# An antibody Fv against the mite allergen Gly d 2.02

On the mite group 2 allergen Gly d 2.02, this antibody Fv covered two stretches of strand and loop, rich in aliphatic residues and proline, with lysines to one side. All structures and binding outcomes described here were computer predictions, not measurements.

Target sequence: GKMKFKDCGKGEVTELDITDCSGDFCVIHRGKPLTLEAKFAANQDTTKATIKVLAKVAGTPIQVPGLETDGCKFVKCPIKKGDPIDFKYTTTVPAILPKVKAEVTAELVGDHGVLACGRFGRQVE

Starting Fv: VH: EVQLQQSGAELVKPGASVKLSCKASGYTTTDYDIHWVKQRPGRGLEWIGRIDAEDGDTKYNLKFKSKATLTVDKPSSTAYMQLSSLTSEDSAVYYCARSDVEYYFIIEYWGQGTTLTVSS VL: QAVVTQESALTTSPGETVTLTCRSSTGVKEYFVLPNWVQEKPRHLFTGLIGGTDFRLPGVPARFSGSLIGNKAALTITGAQTEDEAIYFCALSTLDYVVFGGGTKLTVL

Backbone model:
Amino acid sequence: GKMKFKDCGKGEVTELDITDCSGDFCVIHRGKPLTLEAKFAANQDTTKATIKVLAKVAGTPIQVPGLETDGCKFVKCPIKKGDPIDFKYTTTVPAILPKVKAEVTAELVGDHGVLACGRFGRQVE
Amino acid sequence: EVQLQQSGAELVKPGASVKLSCKASGYTTTDYDIHWVKQRPGRGLEWIGRIDAEDGDTKYNLKFKSKATLTVDKPSSTAYMQLSSLTSEDSAVYYCARSDVEYYFIIEYWGQGTTLTVSS
Amino acid sequence: QAVVTQESALTTSPGETVTLTCRSSTGVKEYFVLPNWVQEKPRHLFTGLIGGTDFRLPGVPARFSGSLIGNKAALTITGAQTEDEAIYFCALSTLDYVVFGGGTKLTVL
């Protein structure tokens, strides 16, 4: 469902939707599929879209294993400035993650900088 | 008020076993893990292990895996640590401490400690 | 197992700002590692201060704060008080184990 998120770009993202989540925090279930959908207008011409994810637990950066970084697997590249983008990222939540609360910053980066950025809370179950 | 009340000082002979207790009160005990920590003078703190107060699941420091056995009695909200085959190296102050399940390894409140003396 | 390194001793004065540091000297290779800060006062009085990098635990005075400085965890006391004279332990927590540093003896004169 629709998520509340903090913008970390220049307001590009108009909607964030995460599977079985709503509000300020997203409960994610280990071993289950998760789809993140973000809607924005492209702010640049770019040949690539790199996915960057930062997770923090109690202010501590945590490495999340196994995440895909090539955004062009989820959106057609090249991208033209002004294009409406419906970015859908699907993954399976790793079964080995600890049961914790985390703040996640998800960023999509093109040839000329940030395409989209959002920050939101997660609870792993 | 959160309290971890530990059992009193023990004087035991080498080769014996001892069971130390840690009674929890003032909070929902099944929401937290109990950790056990050893302190010897001049040797800092050593983590022994932890036990999940809900289901009794344990993790041990490998150094202590054959020395310590952690258990919990849910009705009395009491965690136990049994130390076996005692030697003079086991003479120390032992603490229990709790951590929040959601922050798993953040150690918050500590008991007052139990002094164990192993003497022939 | 990692080795956690802290300053052995620091001296400060009432009202001064002091920072204690904590690092793994061998590097922790687990994907989930959290620092913790714990205070030991005389007669074995242990109190948690900071969980993770910067989460100040309930009841801990606001003059205590946590941060990262490079690859080190840091505990800062802003406006030190005489009752802050204590031993401060850093711990690194992983999914499987916890490792304590040797502790920093803070003297407030």

Residues were numbered sequentially along each chain, without an antibody scheme. Each design was built from and compared with the best so far, called the reference. Its mutations were kept only where stated.

## CDR-H3 and the light-chain loops

Heavy-chain p.Glu102Phe with light-chain p.Leu34Tyr seemed to leave predicted affinity much lower. Glu102 had formed a salt bridge with target Lys101, and Leu34 had rested on target Val57 and Thr60. The variant could not be placed reliably, so lost charge pairing and crowding by the rings were only possible explanations.

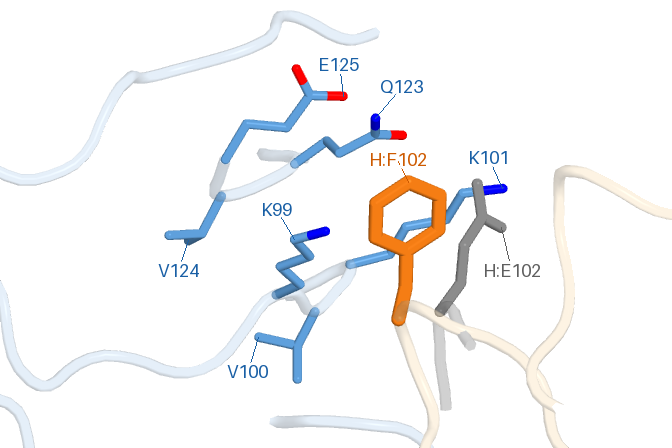
Heavy-chain p.Glu102Phe, with the old side chain gray, the new one orange, and target residues including Lys99 and Lys101 blue. Here and below, any dashes link polar atoms that lie close in one sampled model; a bond that most other predictions lack is treated as absent in the text.

When light-chain p.Tyr31Arg and p.Phe32Tyr were introduced, predicted binding was greatly weakened. Tyr31 had touched target Ile96 and hydrogen-bonded to its backbone, while Phe32 had lain against target Ile62, Pro98 and Val100. No dependable complex emerged, but added charge and polarity plausibly suited this greasy patch poorly.

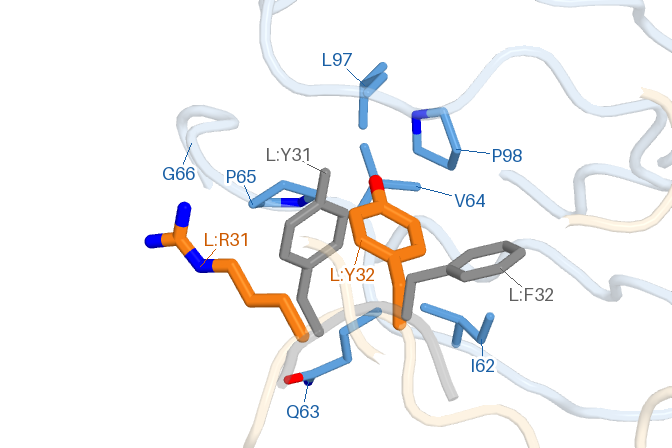
Light-chain p.Tyr31Arg and p.Phe32Tyr beside target Ile62, Pro65 and Pro98.

With light-chain p.Gly52Ala and p.Leu95Val, the Fv was expected to bind far less tightly. Gly52 had grazed target Ala58 and Thr60, and Leu95 had met target Pro98. The new arrangement was uncertain. Alanine may have needed room that glycine did not, or valine may have lacked leucine's reach.

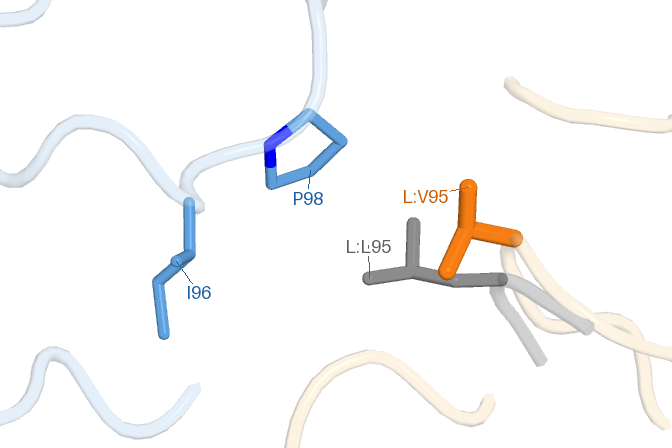
Light-chain p.Leu95Val, overlaid on the earlier pose, near target Ile96 and Pro98.

In the model, light-chain p.Phe32Tyr and p.Phe55Tyr appeared to leave the Fv worse at binding. Tyr32 kept target Ile62 and Pro98 but exchanged Val100 for Leu97, while Tyr55 still met target Ala58. Heavy-chain Tyr103 also lost target Val57, suggesting that one or both added hydroxyls shifted the fit.

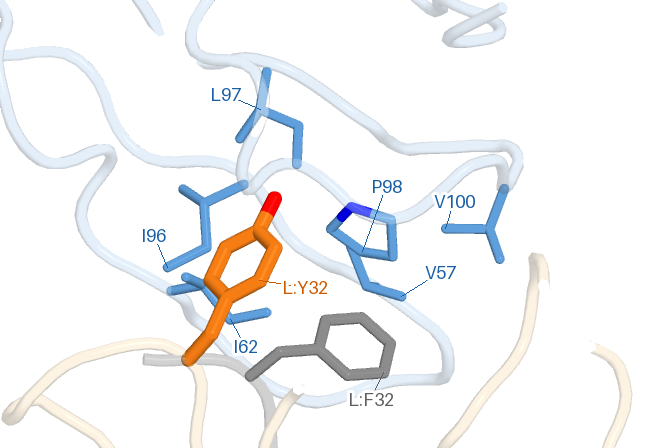
Light-chain p.Phe32Tyr among target Ile62, Leu97, Pro98 and Val100.

The design with light-chain p.Thr53Leu and p.Leu95Tyr was compared with the reference, and its predicted binding was judged far worse. Thr53 had hydrogen-bonded along target Ala58, Gly59 and Thr60, partly through a hydroxyl that leucine lacks. Tyr95 may also have been too bulky beside target Pro98, although the new contacts remained unresolved.

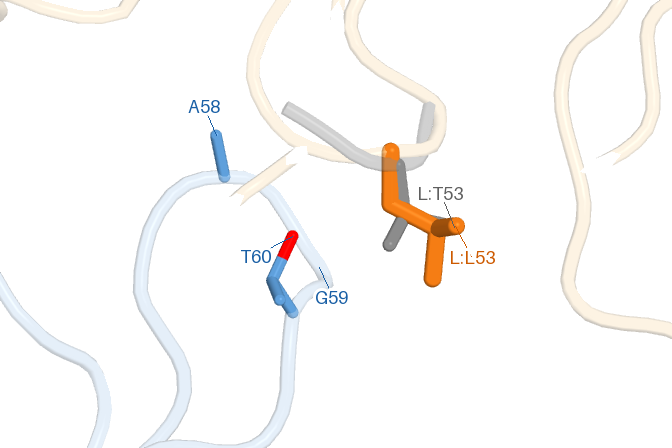
Light-chain p.Thr53Leu, overlaid on the earlier pose, beside target Ala58, Gly59 and Thr60.

If given light-chain p.Phe32Leu and p.Leu34Ile, the Fv was predicted to bind much less strongly. The original pair had covered target Val57, Thr60, Ile62, Pro98 and Val100, whereas the variant found no convincing placement. Both replacements were hydrophobic, so shape probably mattered as well as greasiness.

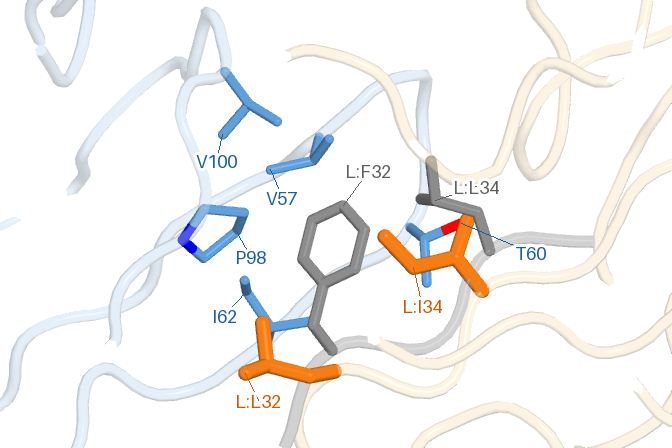
Light-chain p.Phe32Leu and p.Leu34Ile with target Val57, Thr60, Ile62 and Pro98.

Heavy-chain p.Glu102Leu and p.Phe105Ser seemed to lower predicted affinity. Leucine could not reproduce the salt bridge to target Lys101. Phe105 had made no consistent target contact, though it might have supported its own loop. Without a trustworthy structure, the cause stayed open.

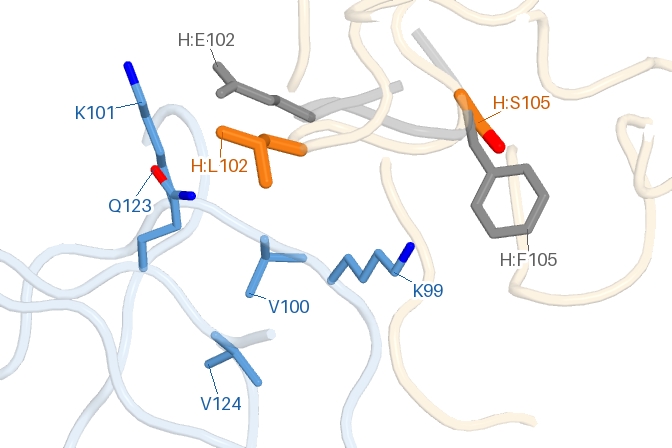
Heavy-chain p.Glu102Leu and p.Phe105Ser near target Lys99, Val100 and Lys101.

When light-chain p.Leu34Val and p.Thr53Asn entered the reference, modelled binding fell sharply. Both original residues had contacted target Thr60, Leu34 by packing and Thr53 by hydrogen bonding. The variant's orientation was unclear. Valine may have been too short, and asparagine, though polar, may have misplaced its hydrogen-bonding groups.

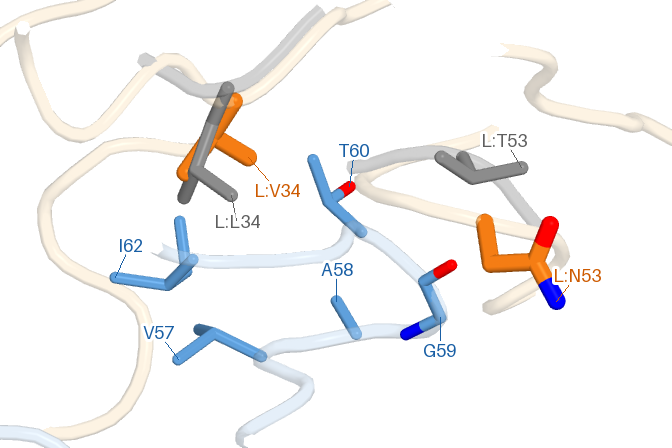
Light-chain p.Leu34Val and p.Thr53Asn, overlaid on the earlier pose, along target Val57 to Thr60.

## Around the target's prolines and the Ala58 loop

With heavy-chain p.Tyr104Glu and light-chain p.Tyr31Trp, the Fv was expected to bind more tightly. Trp31 gave up tyrosine's hydrogen bond to target Ile96 but spread across Ile62, Val64, Pro65, Ile96 and Leu97, a nonpolar surface plausibly suited to its larger ring. Unlike Tyr104, Glu104 engaged target Lys99, including hydrogen bonds to its backbone. Heavy-chain Tyr103 also gained target Val100 and Lys101. Either mutation could have been responsible, and both passed into the new reference.

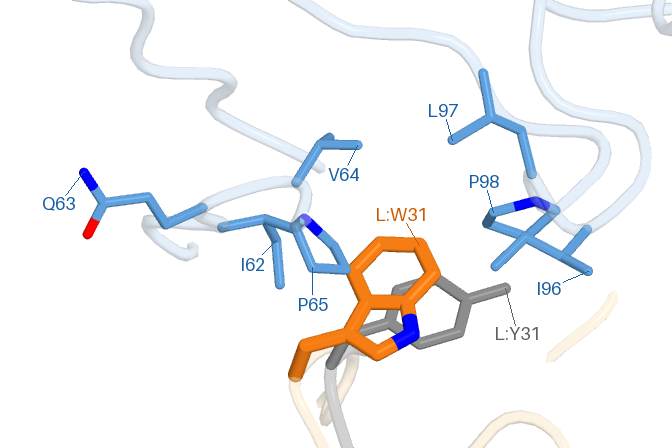
Light-chain p.Tyr31Trp with target Ile62, Val64, Pro65, Ile96 and Leu97.

In the model, light-chain p.Gly52Phe and p.Thr53Leu appeared to make binding far worse. Gly52 had skimmed target Ala58 and Thr60, to which Thr53 had hydrogen-bonded. No reliable geometry was obtained, but a large ring and a missing hydroxyl probably disturbed this close approach.

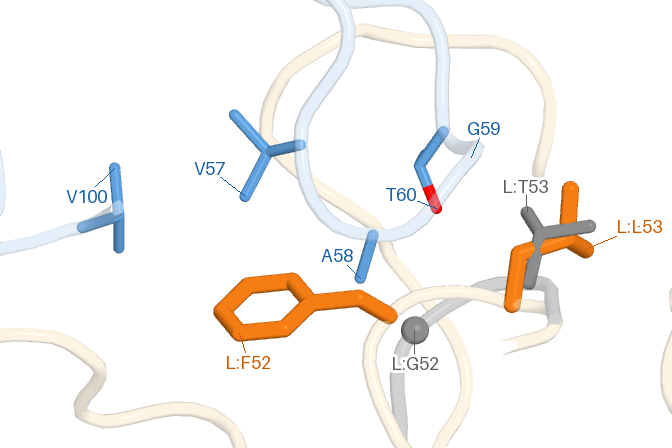
Light-chain p.Gly52Phe and p.Thr53Leu, overlaid on the earlier pose, by target Ala58, Gly59 and Thr60.

Heavy-chain p.Tyr103Trp with light-chain p.Trp31Leu was assessed against the reference, and computed binding was judged far worse. Trp103 retained target Val57, Ala58, Val100 and Lys101 and added a hydrogen bond to the Lys101 backbone. Leu31, however, reached only target Pro65 and Ile96. That shrunken footprint was the likelier cause, and a new hydrogen bond was no guarantee of improvement.

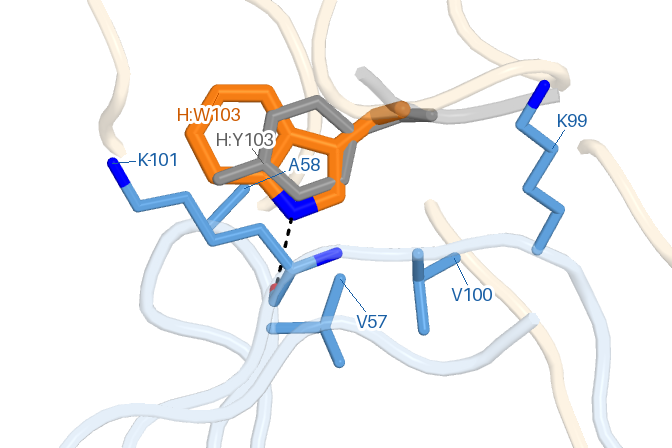
Heavy-chain p.Tyr103Trp amid target Val57, Ala58, Val100 and Lys101.

If altered by light-chain p.Phe32Leu and p.Asp54Thr, the Fv was predicted to bind far less strongly. Phe32 had nestled against target Val57, Ile62 and Pro98, and Asp54 had shared a backbone hydrogen bond with target Ala58. The variant's contacts were indeterminate. Threonine could in principle keep a backbone bond, which made the lost ring the stronger suspect.

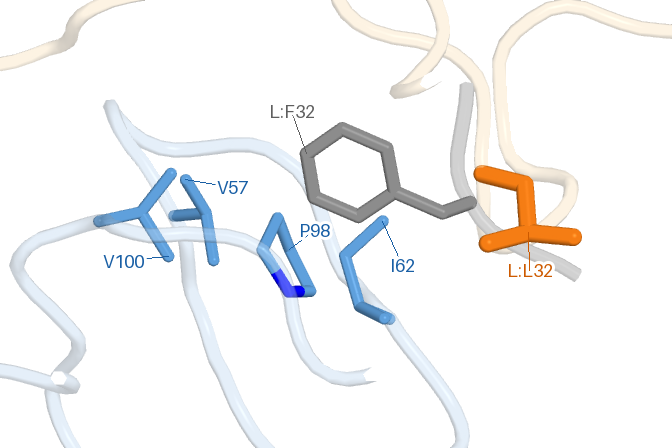
Light-chain p.Phe32Leu, overlaid on the earlier pose, with target Val57, Ile62 and Pro98.

Heavy-chain p.Phe105Met with light-chain p.Phe55Glu seemed to raise predicted affinity. Met105 lost phenylalanine's contact with target Pro98, while Glu55 stayed against target Ala58. Heavy-chain Tyr103 left target Val57 and Ala58 for Pro98, light-chain framework Leu68 gained target Pro61, and heavy-chain Glu102 lost a backbone hydrogen bond to target Lys101. These exchanges did not clearly explain the gain. The design became the reference, with both mutations retained.

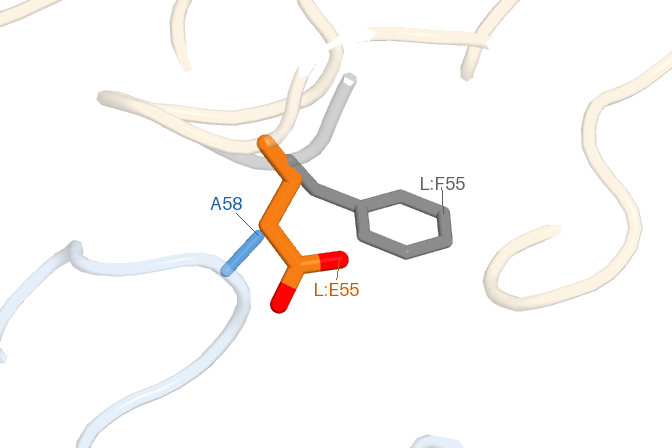
Light-chain p.Phe55Glu beside target Ala58.

## CDR-L1 and the lysine side of the site

When heavy-chain p.Glu102Gln and light-chain p.Trp31Tyr were introduced, predicted binding was weakened. Gln102 lost target Lys101 and only brushed Lys99 and Val100. Tyr31 kept target Ile62, Pro65 and Leu97 but lost Val64, Ile96 and Pro98, although light-chain Phe32 gained target Val100. The smaller ring, the neutralized charge or both could have accounted for the decline.

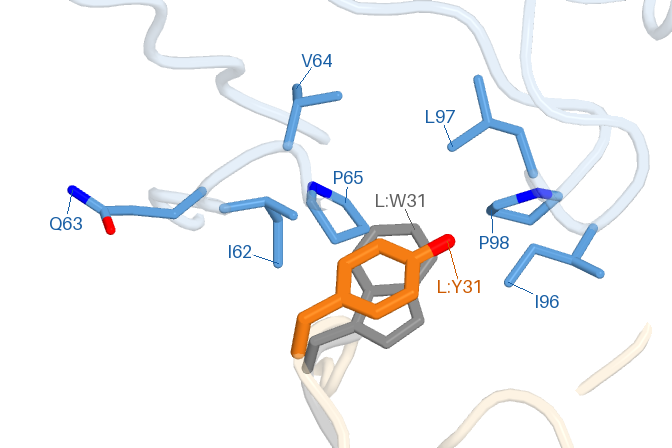
Light-chain p.Trp31Tyr near target Ile62 to Pro65 and Ile96 to Pro98.

With light-chain p.Trp31Thr and p.Pro35Thr, the Fv was expected to bind much less tightly. No credible complex was found, but threonine could hardly have spanned tryptophan's broad patch. Pro35 had made only glancing contact with target Thr60, so any contribution from it probably involved loop shape.

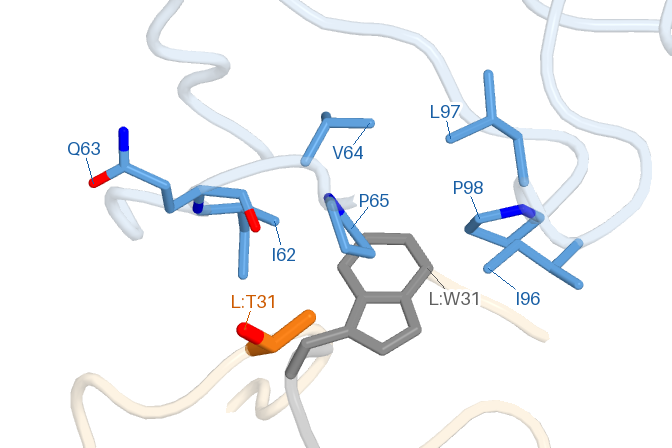
Light-chain p.Trp31Thr, overlaid on the earlier pose, near target Ile62, Pro65 and Ile96.

In the model, heavy-chain p.Glu104His and light-chain p.Val33Ile appeared to leave binding worse. Glu104 had no persistent target contact in this reference, and His104 merely grazed target Lys99. Ile33, like valine, skimmed target Thr60 and Ile62. The effect may have been indirect, since heavy-chain Tyr103 changed partners and light-chain Asp54 lost its backbone bond to target Ala58.

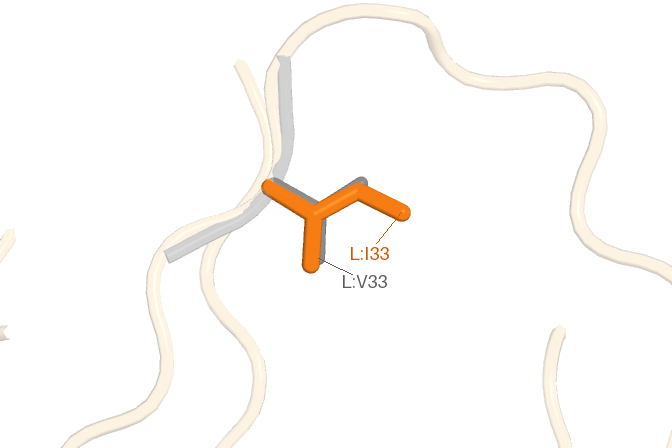
Light-chain p.Val33Ile, with no target residue near enough to be drawn.

Heavy-chain p.Glu104Asp with light-chain p.Leu34Val was set against the reference, and its predicted binding was judged far worse. Asp104 kept the charge and made only faint contact with target Lys99. Val34 scarcely reached target Val57 and Thr60, where leucine had packed, pointing to lost reach as the likelier cause.

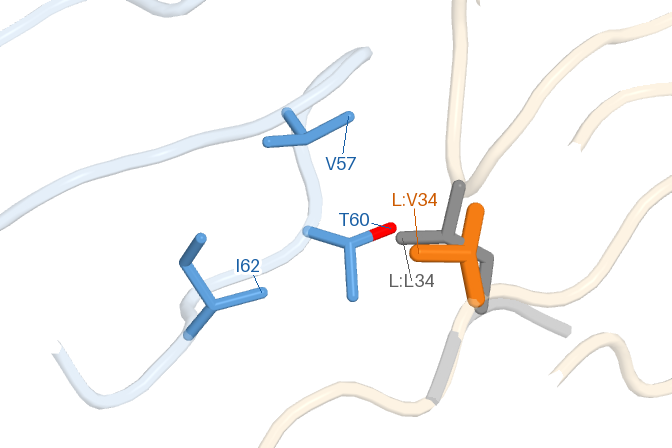
Light-chain p.Leu34Val with target Val57, Thr60 and Ile62.

## The interface as a whole

The best design carried heavy-chain p.Tyr104Glu and p.Phe105Met with light-chain p.Tyr31Trp and p.Phe55Glu. Its interface was modelled with confidence, and its predicted binding was far better than the starting Fv's.

Final Fv: VH: EVQLQQSGAELVKPGASVKLSCKASGYTTTDYDIHWVKQRPGRGLEWIGRIDAEDGDTKYNLKFKSKATLTVDKPSSTAYMQLSSLTSEDSAVYYCARSDVEYEMIIEYWGQGTTLTVSS VL: QAVVTQESALTTSPGETVTLTCRSSTGVKEWFVLPNWVQEKPRHLFTGLIGGTDERLPGVPARFSGSLIGNKAALTITGAQTEDEAIYFCALSTLDYVVFGGGTKLTVL

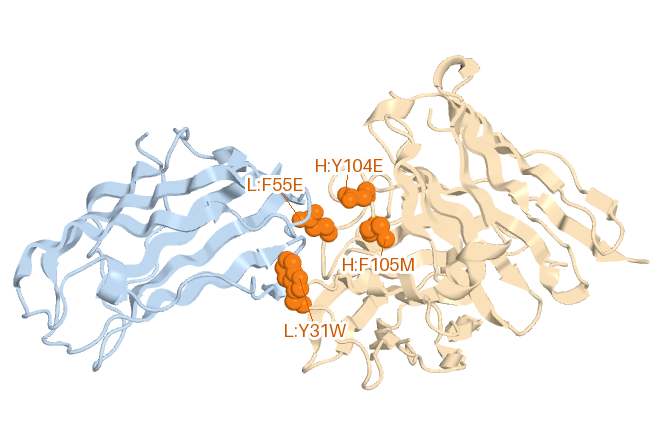
The final complex, with the target pale blue, the binder pale orange and the side chains that differ from the start as orange spheres.

Because mutations always came in pairs, preferences at single positions remained inferences. On the light chain, the predictions favored a broad aromatic, Trp31, over the target patch around Pro65 and Ile96, and a nonpolar ring, Phe32, against target Val57, Ile62 and Pro98. They also favored leucine's reach at position 34, against target Val57 and Thr60, and at position 95, against target Pro98. Along target Ala58 to Thr60, the preferred light-chain residues were tiny Gly52, hydroxyl-bearing Thr53 and backbone-bonded Asp54, with glutamate accepted at position 55. On the heavy chain, they favored acidic Glu102 by target Lys101 and aromatic Tyr103 by target Pro98 and Val100.

The predictions argued against shrinking the light-chain aromatics at 31 and 32 or making them more polar, swapping the contacting leucines for β-branched or aromatic residues, enlarging light-chain Gly52, replacing light-chain Thr53, and neutralizing heavy-chain Glu102.